The target was a YdhG-like domain-containing protein from Geodermatophilaceae.

Target sequence: MSVVDDYLAGQEEAAHPIVRALDAAIRGVEPGFDVAVKYRMVMYTLDAKWRNWIIAVGTSTRGVQLRFLQGVLLDDPLGVLRAGSSHLMTWDFPFGAEIDPGAVAGYVRDALAKRDFSPKKSP

Starting binder: SILKKFEKAVKIYLKDLLDNIRDDFKEIIEEAEEKNDGNIRKILRKMKKVVKENVFIFIIQVKEEAKMLEEEEKEENQ

Predicted structure:
């Protein structure tokens, strides 16, 4: 049983196909992602330190949220990213949404390519 | 009420925050012990960073909850 399976056991059934499709697309781009559940989100990181997450998948009463911690750096060719706190950007998937795995993979590759570009706090 | 819904959500995320900070502190101490690195100032810097990172994510979740509740209230008041 995977981390995603355990996460989904506590989630609305309507979220299951979306979260599974997002997980498949994310891990399809980078099979080396480490996955952890924190703050009721599935977090994807490259260094097994969940605080260094690049991508997070969470659920709400309205659907599923795909979050990019440094989302402002992404090109966002489809115009789907919603601004949030700081540099965070979110792609919302209402329950029942059809997932385009190629589009998701494109955003994931962009996020990986730009993972070291985030500005550091002023010295 | 909207305020009760918000308080309930904040309580959930506050529990997550405290649990995760405790776990992160334990990890910092265990790593220092494995490396025989008893530099207390270094440990405190790591603890401060962990607190900041955890509070950032806590605030993300609380802000998202507040946004959903505000939208729900607008829909009910139309």
């Amino acid at each position: 049983m995977s981390v995603v399976d355990d996460y989904l056991a506590g989630q609305e059934e309507a979220a299951h196909p979306i979260v599974r499709a997002l997980d498949a697309a994310i891990r399809g781009v980078e099979p080396g992602f480490d996955v952890a559940v924190k703050y009721r989100m599935v977090m994807y990181t490259l260094d097994a330190k969940w605080r260094n997450w690049i991508i997070a998948v969470g659920t709400s009463t309205r659907g599923v949220q795909l979050r990019f911690l440094q989302g402002v750096l992404l090109d966002d060719p489809l115009g789907v990213l919603r601004a949030g706190s700081s540099h965070l950007m979110t792609w919302d998937f209402p329950f029942g949404a059809e997932i385009d795995p190629g589009a998701v993979a494109g955003y994931v590759r962009d996020a990986l390519a730009k993972r070291d570009f985030s500005p550091k706090k002023s010295p | 009420s909207i305020l009760k819904k918000f308080e309930k959500a904040v309580k959930i995320y506050l529990k997550d925050l405290l649990d995760n900070i405790r776990d992160d502190f334990k990890e910092i101490i265990e790593e220092a012990e494995e490396k025989n690195d008893g530099n207390i100032r270094k440990i405190l810097r790591k603890m401060k960073k962990v607190v900041k990172e955890n509070v950032f994510i806590f605030i993300i979740q609380v802000k998202e909850e507040a946004k959903m509740l505000e939208e729900e209230e607008k829909e009910e008041n139309q």

All the structures and binding outcomes here were computed, and none was measured.

The first round changed the binder's isoleucine 12 to tryptophan and valine 50 to serine. Ile12, on the first helix, had rested against target Arg40, and Val50, on the second, against target Arg51. Predicted binding deteriorated sharply versus the starting design, which remained the current lead. No reliable bound structure emerged. Tryptophan may have been too bulky, or serine may have weakened its helix.

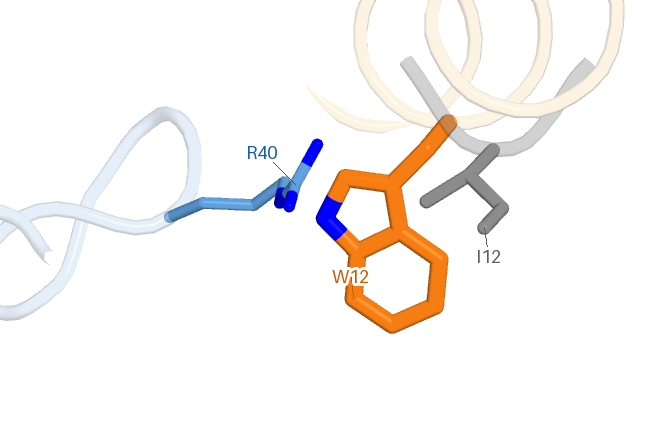
Isoleucine 12 to tryptophan beside target Arg40, with the old side chain in gray, the new one in orange and target residues in blue. The close-ups each come from a single predicted structure, whose polar contacts are dashed; some don't hold up in repeat predictions, and the text doesn't count them.

Round two changed isoleucines 57 and 60 to tyrosine. On the second helix, Ile57 had packed against the target's Tyr39, Met43 and Trp50, and Ile60 against its Leu88. Carrying both tyrosines, the binder formed a weaker predicted interaction than the current lead. Tyr57 gained a hydrogen bond to target Trp53 but lost Met43, while Tyr60 kept Leu88 and hydrogen-bonded to target Arg67. The new bonds perhaps could not make up for a poorer hydrophobic fit.

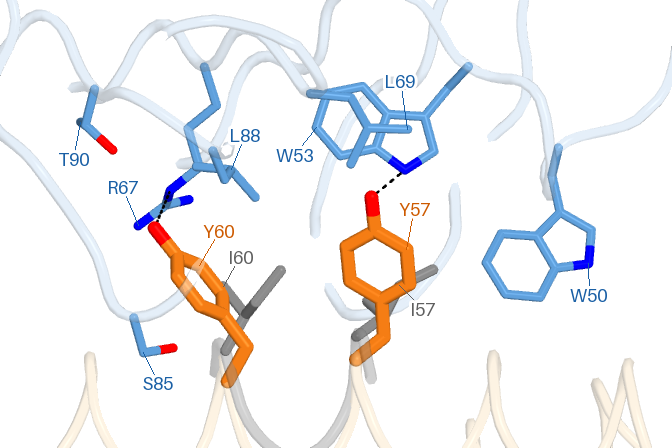
Isoleucines 57 and 60 to tyrosine, with target residues including Trp50, Trp53, Arg67 and Leu88.

Next came lysine 63 to glutamate and glutamate 72 to methionine, at second-helix positions that had only grazed target Ser85 and Arg62, respectively. The pair appeared to impair modelled binding severely. The variant could not be placed with confidence, and such faint original contacts did not explain the loss.

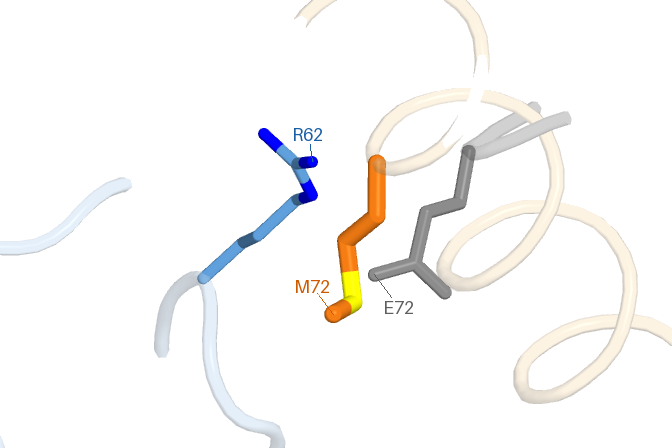
Glutamate 72 to methionine near target Arg62.

Round four changed asparagine 20 to phenylalanine and aspartate 24 to tryptophan on the first helix. Asn20 had touched target Tyr39, and Asp24 had formed a salt bridge with target Arg51. If these substitutions went ahead, the current lead was expected to be by far the better binder. There was no trustworthy complex to inspect, but two large rings may have fitted poorly where small polar groups had been.

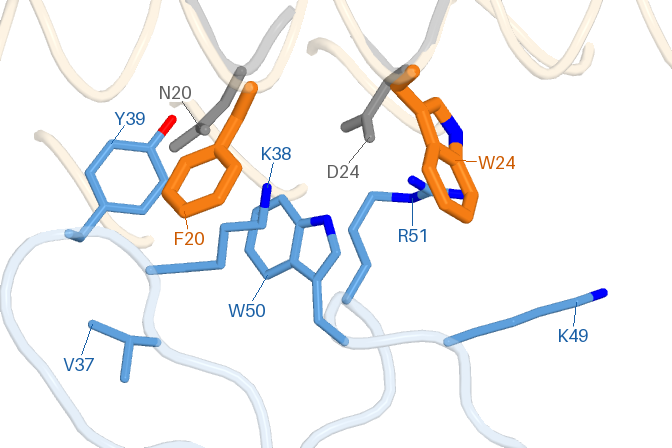
Asparagine 20 to phenylalanine and aspartate 24 to tryptophan, overlaid on the earlier pose near target Tyr39, Trp50 and Arg51.

Round five changed aspartate 24 to glutamine, removing the charge facing target Arg51, and glutamine 61 to histidine. From the second helix, Gln61 had hydrogen-bonded to the backbone of target Tyr39 and touched target Met41. In this variant, the binder's predicted hold was much weaker. Its position was left uncertain, though a rigid histidine ring might have struggled to reproduce glutamine's hydrogen bond.

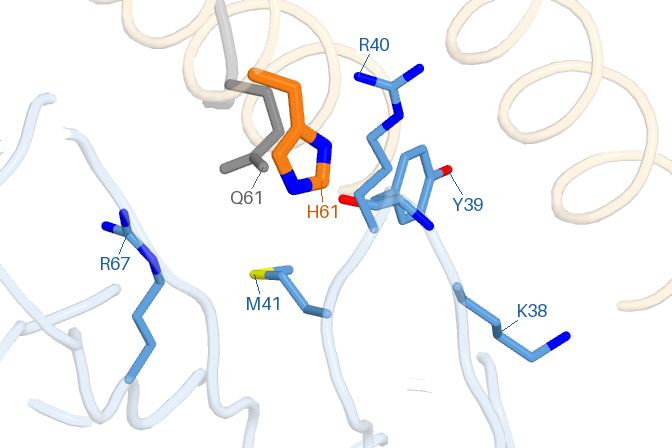
Glutamine 61 to histidine, with target Tyr39, Met41 and Arg67 among the residues shown.

Round six changed aspartate 23 to proline and glutamate 75 to phenylalanine. Asp23, on the first helix, had no consistent partner, while Glu75, near the binder's end, had paired with target Arg62. Predicted binding held about steady, and the current lead stayed. Neither new residue made lasting contact. The binder's Asp24 lost its bridge to target Arg51, but Phe56, Ile57 and Phe58 on the second helix gained packing, which may have compensated.

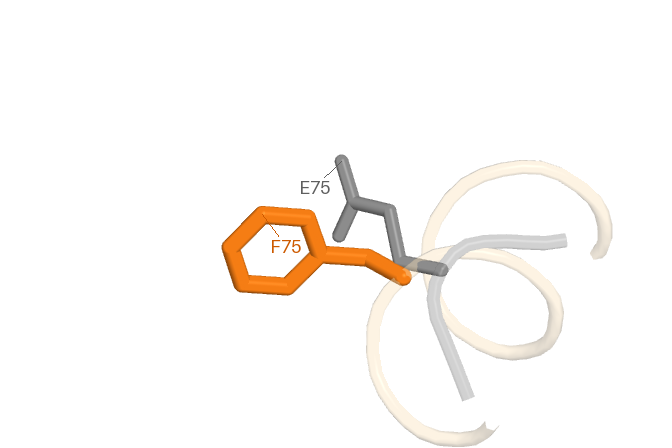
Glutamate 75 to phenylalanine, with the old binder overlaid on the new pose and no target residue near enough to draw.

In round seven, isoleucine 12 went to tyrosine and leucine 17 to alanine. These first-helix residues had leaned on target Arg40 and Tyr39, respectively. With both substitutions, the computed interaction was far weaker than the current lead's. No convincing arrangement was found, possibly because the pair added bulk at one site while removing hydrophobic support at the other.

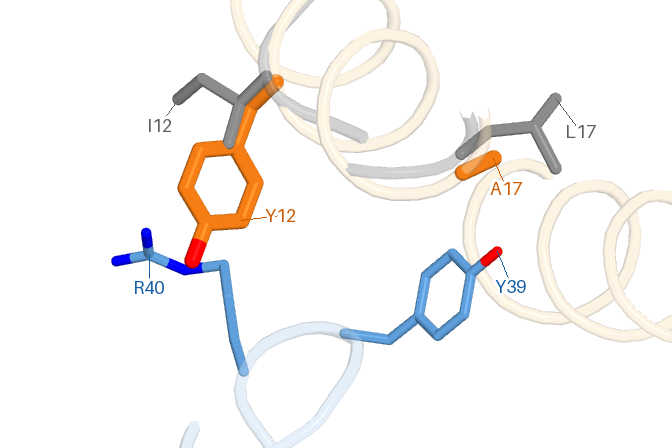
Isoleucine 12 to tyrosine and leucine 17 to alanine, superimposed on the earlier pose beside target Tyr39 and Arg40.

Round eight changed tyrosine 13 to aspartate and aspartate 16 to asparagine. On the same helix, Tyr13 had lain against target Arg40 and Asp16 against target Tyr39. The substitutions appeared to damage predicted binding badly, leaving no dependable structure. Aspartate can pair with arginine, but an aromatic face may have been more useful here.

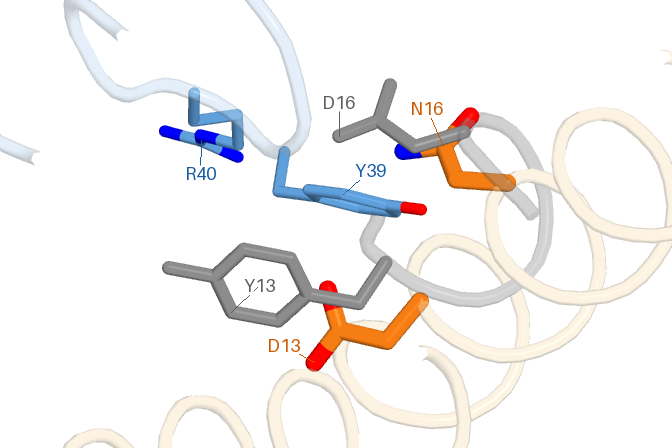
Tyrosine 13 to aspartate and aspartate 16 to asparagine, by target Tyr39 and Arg40.

Round nine changed aspartate 24 to glutamate, lengthening the partner of target Arg51, and asparagine 54 to lysine. On the second helix, Asn54 had hydrogen-bonded to target Tyr39 and packed against both it and Trp50. Had the pair been adopted, predicted binding would have fallen far below the current lead's. The new contacts were unresolved, but a long, positive lysine might have been unwelcome so near Arg51.

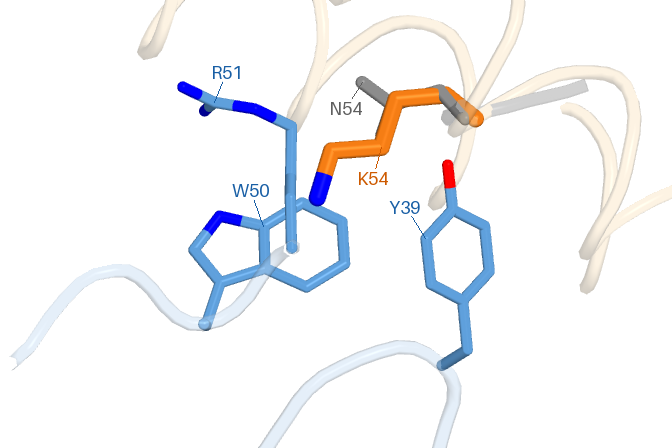
Asparagine 54 to lysine, overlaid on the earlier pose with target Tyr39, Trp50 and Arg51.

The tenth round combined isoleucine 12 to leucine, beside target Arg40, with glutamate 27 to tyrosine, farther along the first helix. Glu27 had only brushed target Arg51. This variant's modelled grip was much weaker, and it had no well-defined placement. Every replacement of Ile12 had now fared badly, hinting that its branched shape mattered, although none was tested alone.

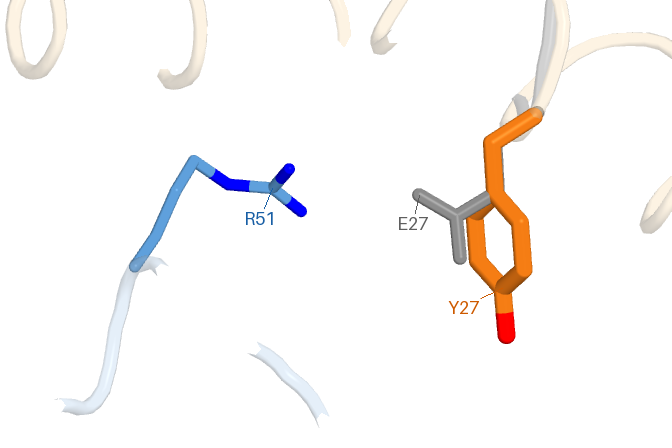
Glutamate 27 to tyrosine, superimposed on the earlier pose near target Arg51.

Round eleven changed glutamate 53 to aspartate and methionine 68 to glutamine, both on the second helix. Glu53 had packed against target Arg51 and formed a salt bridge with it, and Met68 had touched target Ser60. Predicted binding improved, and this variant became the current lead, carrying both substitutions forward.

The new residues kept the same partners, while the binder's Leu17, Val50 and Asn54 lost some packing, so the contacts offered no clear explanation. A shorter acid may have held the salt bridge with less flexibility to give up, and polar glutamine may have suited the surroundings of a serine. Either could have been responsible.

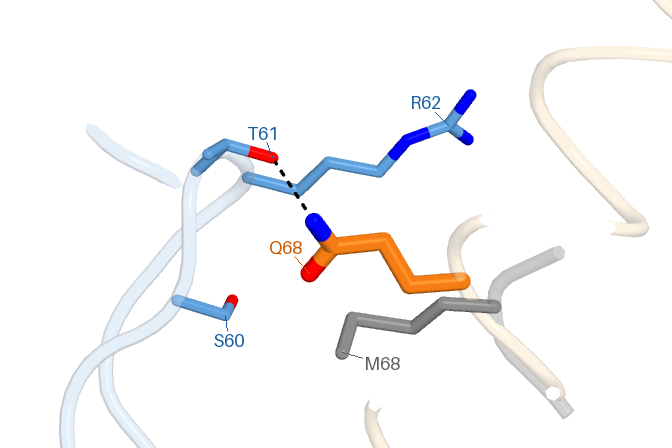
Methionine 68 to glutamine beside target Ser60, Thr61 and Arg62.

Round twelve changed asparagine 54 to glutamine and glutamate 75 to lysine. Asn54 had still hydrogen-bonded to target Tyr39 and touched Trp50, while Glu75 had paired with target Arg62. Carrying these substitutions, the binder had a far weaker predicted interaction than the current lead, with no credible docking. The longer amide may have crowded the aromatic rings, and lysine could have repelled Arg62 in a way the earlier, neutral phenylalanine would not.

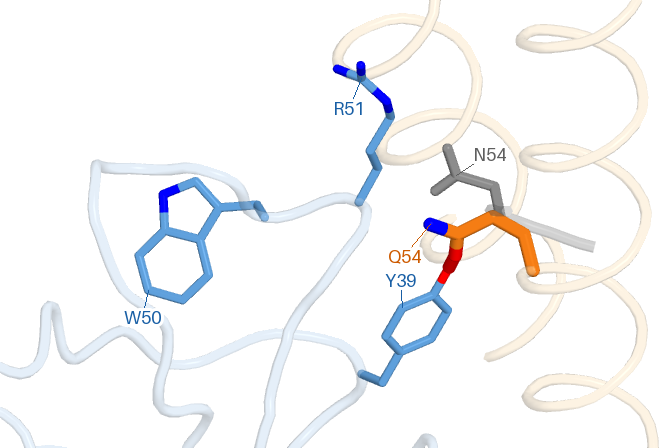
Asparagine 54 to glutamine among target Tyr39, Trp50 and Arg51.

Round thirteen brought valine 50 to threonine and isoleucine 57 to phenylalanine. Val50 had scarcely reached target Arg51, whereas Ile57 had nestled among the target's Tyr39, Met43, Trp50 and Trp53. The pair appeared to weaken computed binding greatly, and no reliable complex formed in the prediction. Together with the earlier tyrosine, this suggested that an aromatic ring was too large for position 57.

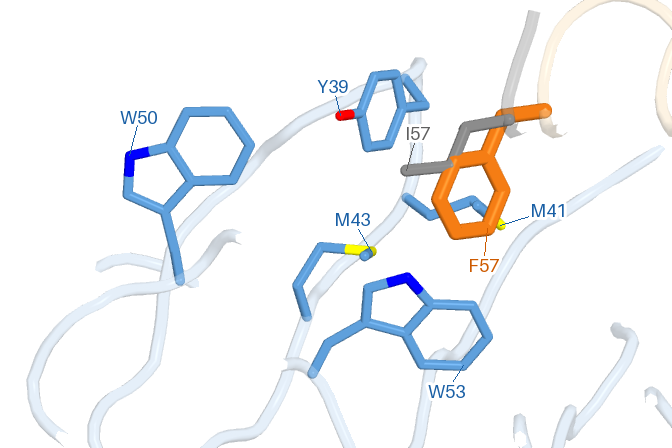
Isoleucine 57 to phenylalanine amid target Tyr39, Met41, Met43, Trp50 and Trp53.

Round fourteen changed aspartate 16 to leucine and isoleucine 40 to proline. Asp16 had rested on target Tyr39, and the binder's Ile40, on the second helix, had no regular contact with the target. If these were kept, the variant was expected to trail the current lead by a wide margin. Its bound position was unclear. Proline may have disrupted the helix, or position 16 may have needed a polar group.

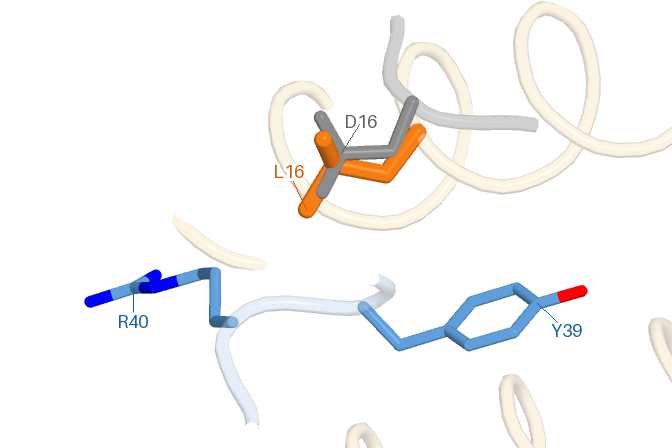
Aspartate 16 to leucine near target Tyr39 and Arg40.

In round fifteen, phenylalanine 56 went to methionine and glutamate 72 to lysine. Phe56 had packed against the target's Leu69, Ser85 and Ser86, and Glu72 had hydrogen-bonded to its Thr61. In this variant, the predicted hold was weaker. The binder shifted, with Met56 lying along target Ser85 to Leu88 and Lys72 finding no steady partner. The binder's Asp16 gained a salt bridge to target Arg40, but Asp24 and Asp53 lost theirs to target Arg51, which may have cost more.

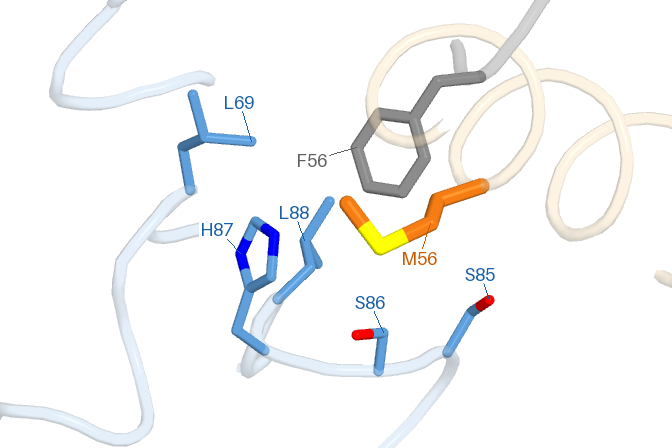
Phenylalanine 56 to methionine beside target Leu69, Ser85, Ser86, His87 and Leu88.

Round sixteen changed tyrosine 13 to phenylalanine and valine 50 to alanine. Tyr13 had lain against target Tyr39 and Arg40, and Val50 had sat at the fringe of target Arg51. Predicted binding improved greatly, and the variant took over as the current lead.

Both new residues kept those contacts, but the binder settled into a different position. Its Ile12 gained packing on target Arg40, and its Asp16 reached target Lys38 and hydrogen-bonded to the Tyr39 backbone. Meanwhile, its Asn54 gave up the hydrogen bond to Tyr39. Removing a hydroxyl may have let the ring at 13 sit more comfortably, and alanine favors helices more than valine, serine or threonine does. Their contributions could not be separated.

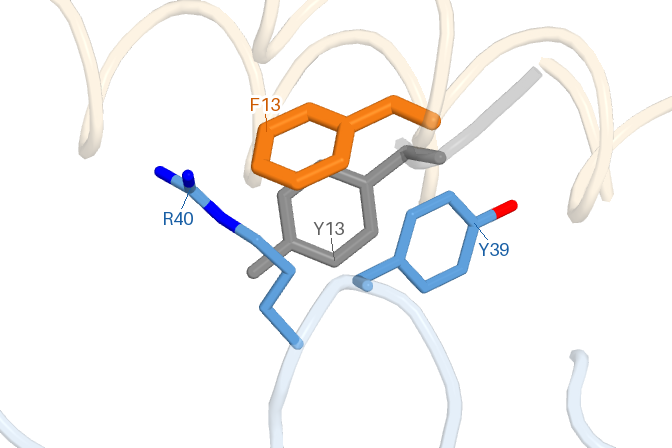
Tyrosine 13 to phenylalanine by target Tyr39 and Arg40, with the old binder overlaid on the new pose.

Round seventeen changed glutamate 27 to alanine and glutamate 64 to serine. In the current lead, Glu27 had formed a salt bridge with target Lys49. Glu64, on the second helix, had paired with target Arg67 and hydrogen-bonded to both the backbone and side chain of target Ser85. With these substitutions, the modelled interaction was far weaker. Ala27 made no stable contact and Ser64 hardly reached Arg67, so the loss of charge and reach was the likely cause.

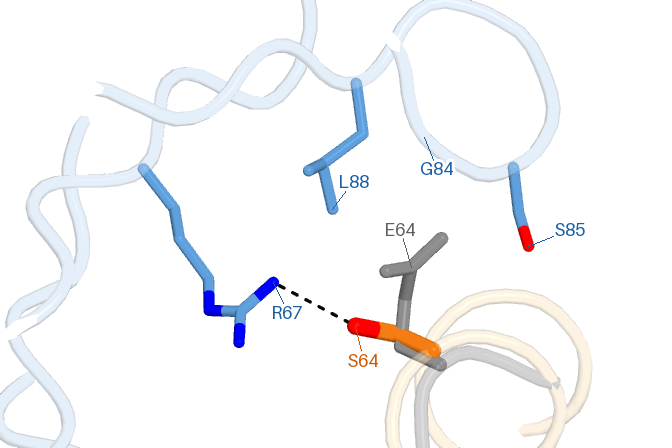
Glutamate 64 to serine near target Arg67, Gly84, Ser85 and Leu88.

The best design overall came from round sixteen. It combined tyrosine 13 to phenylalanine, valine 50 to alanine, glutamate 53 to aspartate and methionine 68 to glutamine. Its interface was modelled with confidence, and it was predicted to bind far better than the start.

Final binder: SILKKFEKAVKIFLKDLLDNIRDDFKEIIEEAEEKNDGNIRKILRKMKKAVKDNVFIFIIQVKEEAKQLEEEEKEENQ

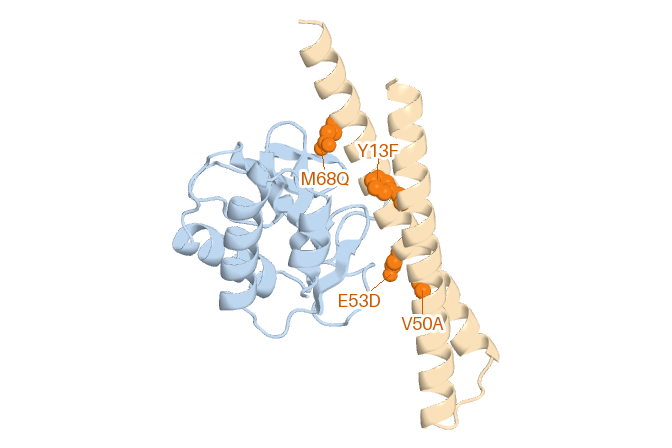
The whole final complex, with the target in pale blue, the binder in pale orange and side chains that differ from the start as orange spheres.

For this target, the predictions favored a snug hydrophobic center. The binder's compact, branched Ile57 sat against target Tyr39, Arg51, Trp53 and Leu69. Its Ile12 and Phe13 covered target Arg40, with Phe13 and Phe58 also meeting Tyr39, and its Phe56 lay along the target's tail from Lys120 to Pro123.

Around that center, they favored acids facing the target's many positive residues: binder Asp24 and Asp53 at target Arg51, Glu27 at Lys49, Glu64 at Arg67 and Glu65 at Arg40. The outlying bridge from Glu75 to target Arg62 seemed more dispensable. The best design also had small polar residues at binder positions 16, 20 and 54, alanine at 50, and glutamine at 61 and 68.

The predictions disfavored variants with aromatic rings at 12, 20, 24 or 57, longer side chains at 54, lysine in place of the acids at 72 or 75, or short neutral residues at 27 and 64. Because substitutions always came in pairs, each single-position preference remained an inference. Both predicted gains came from modest changes in size or polarity that left the substituted residues with their existing partners.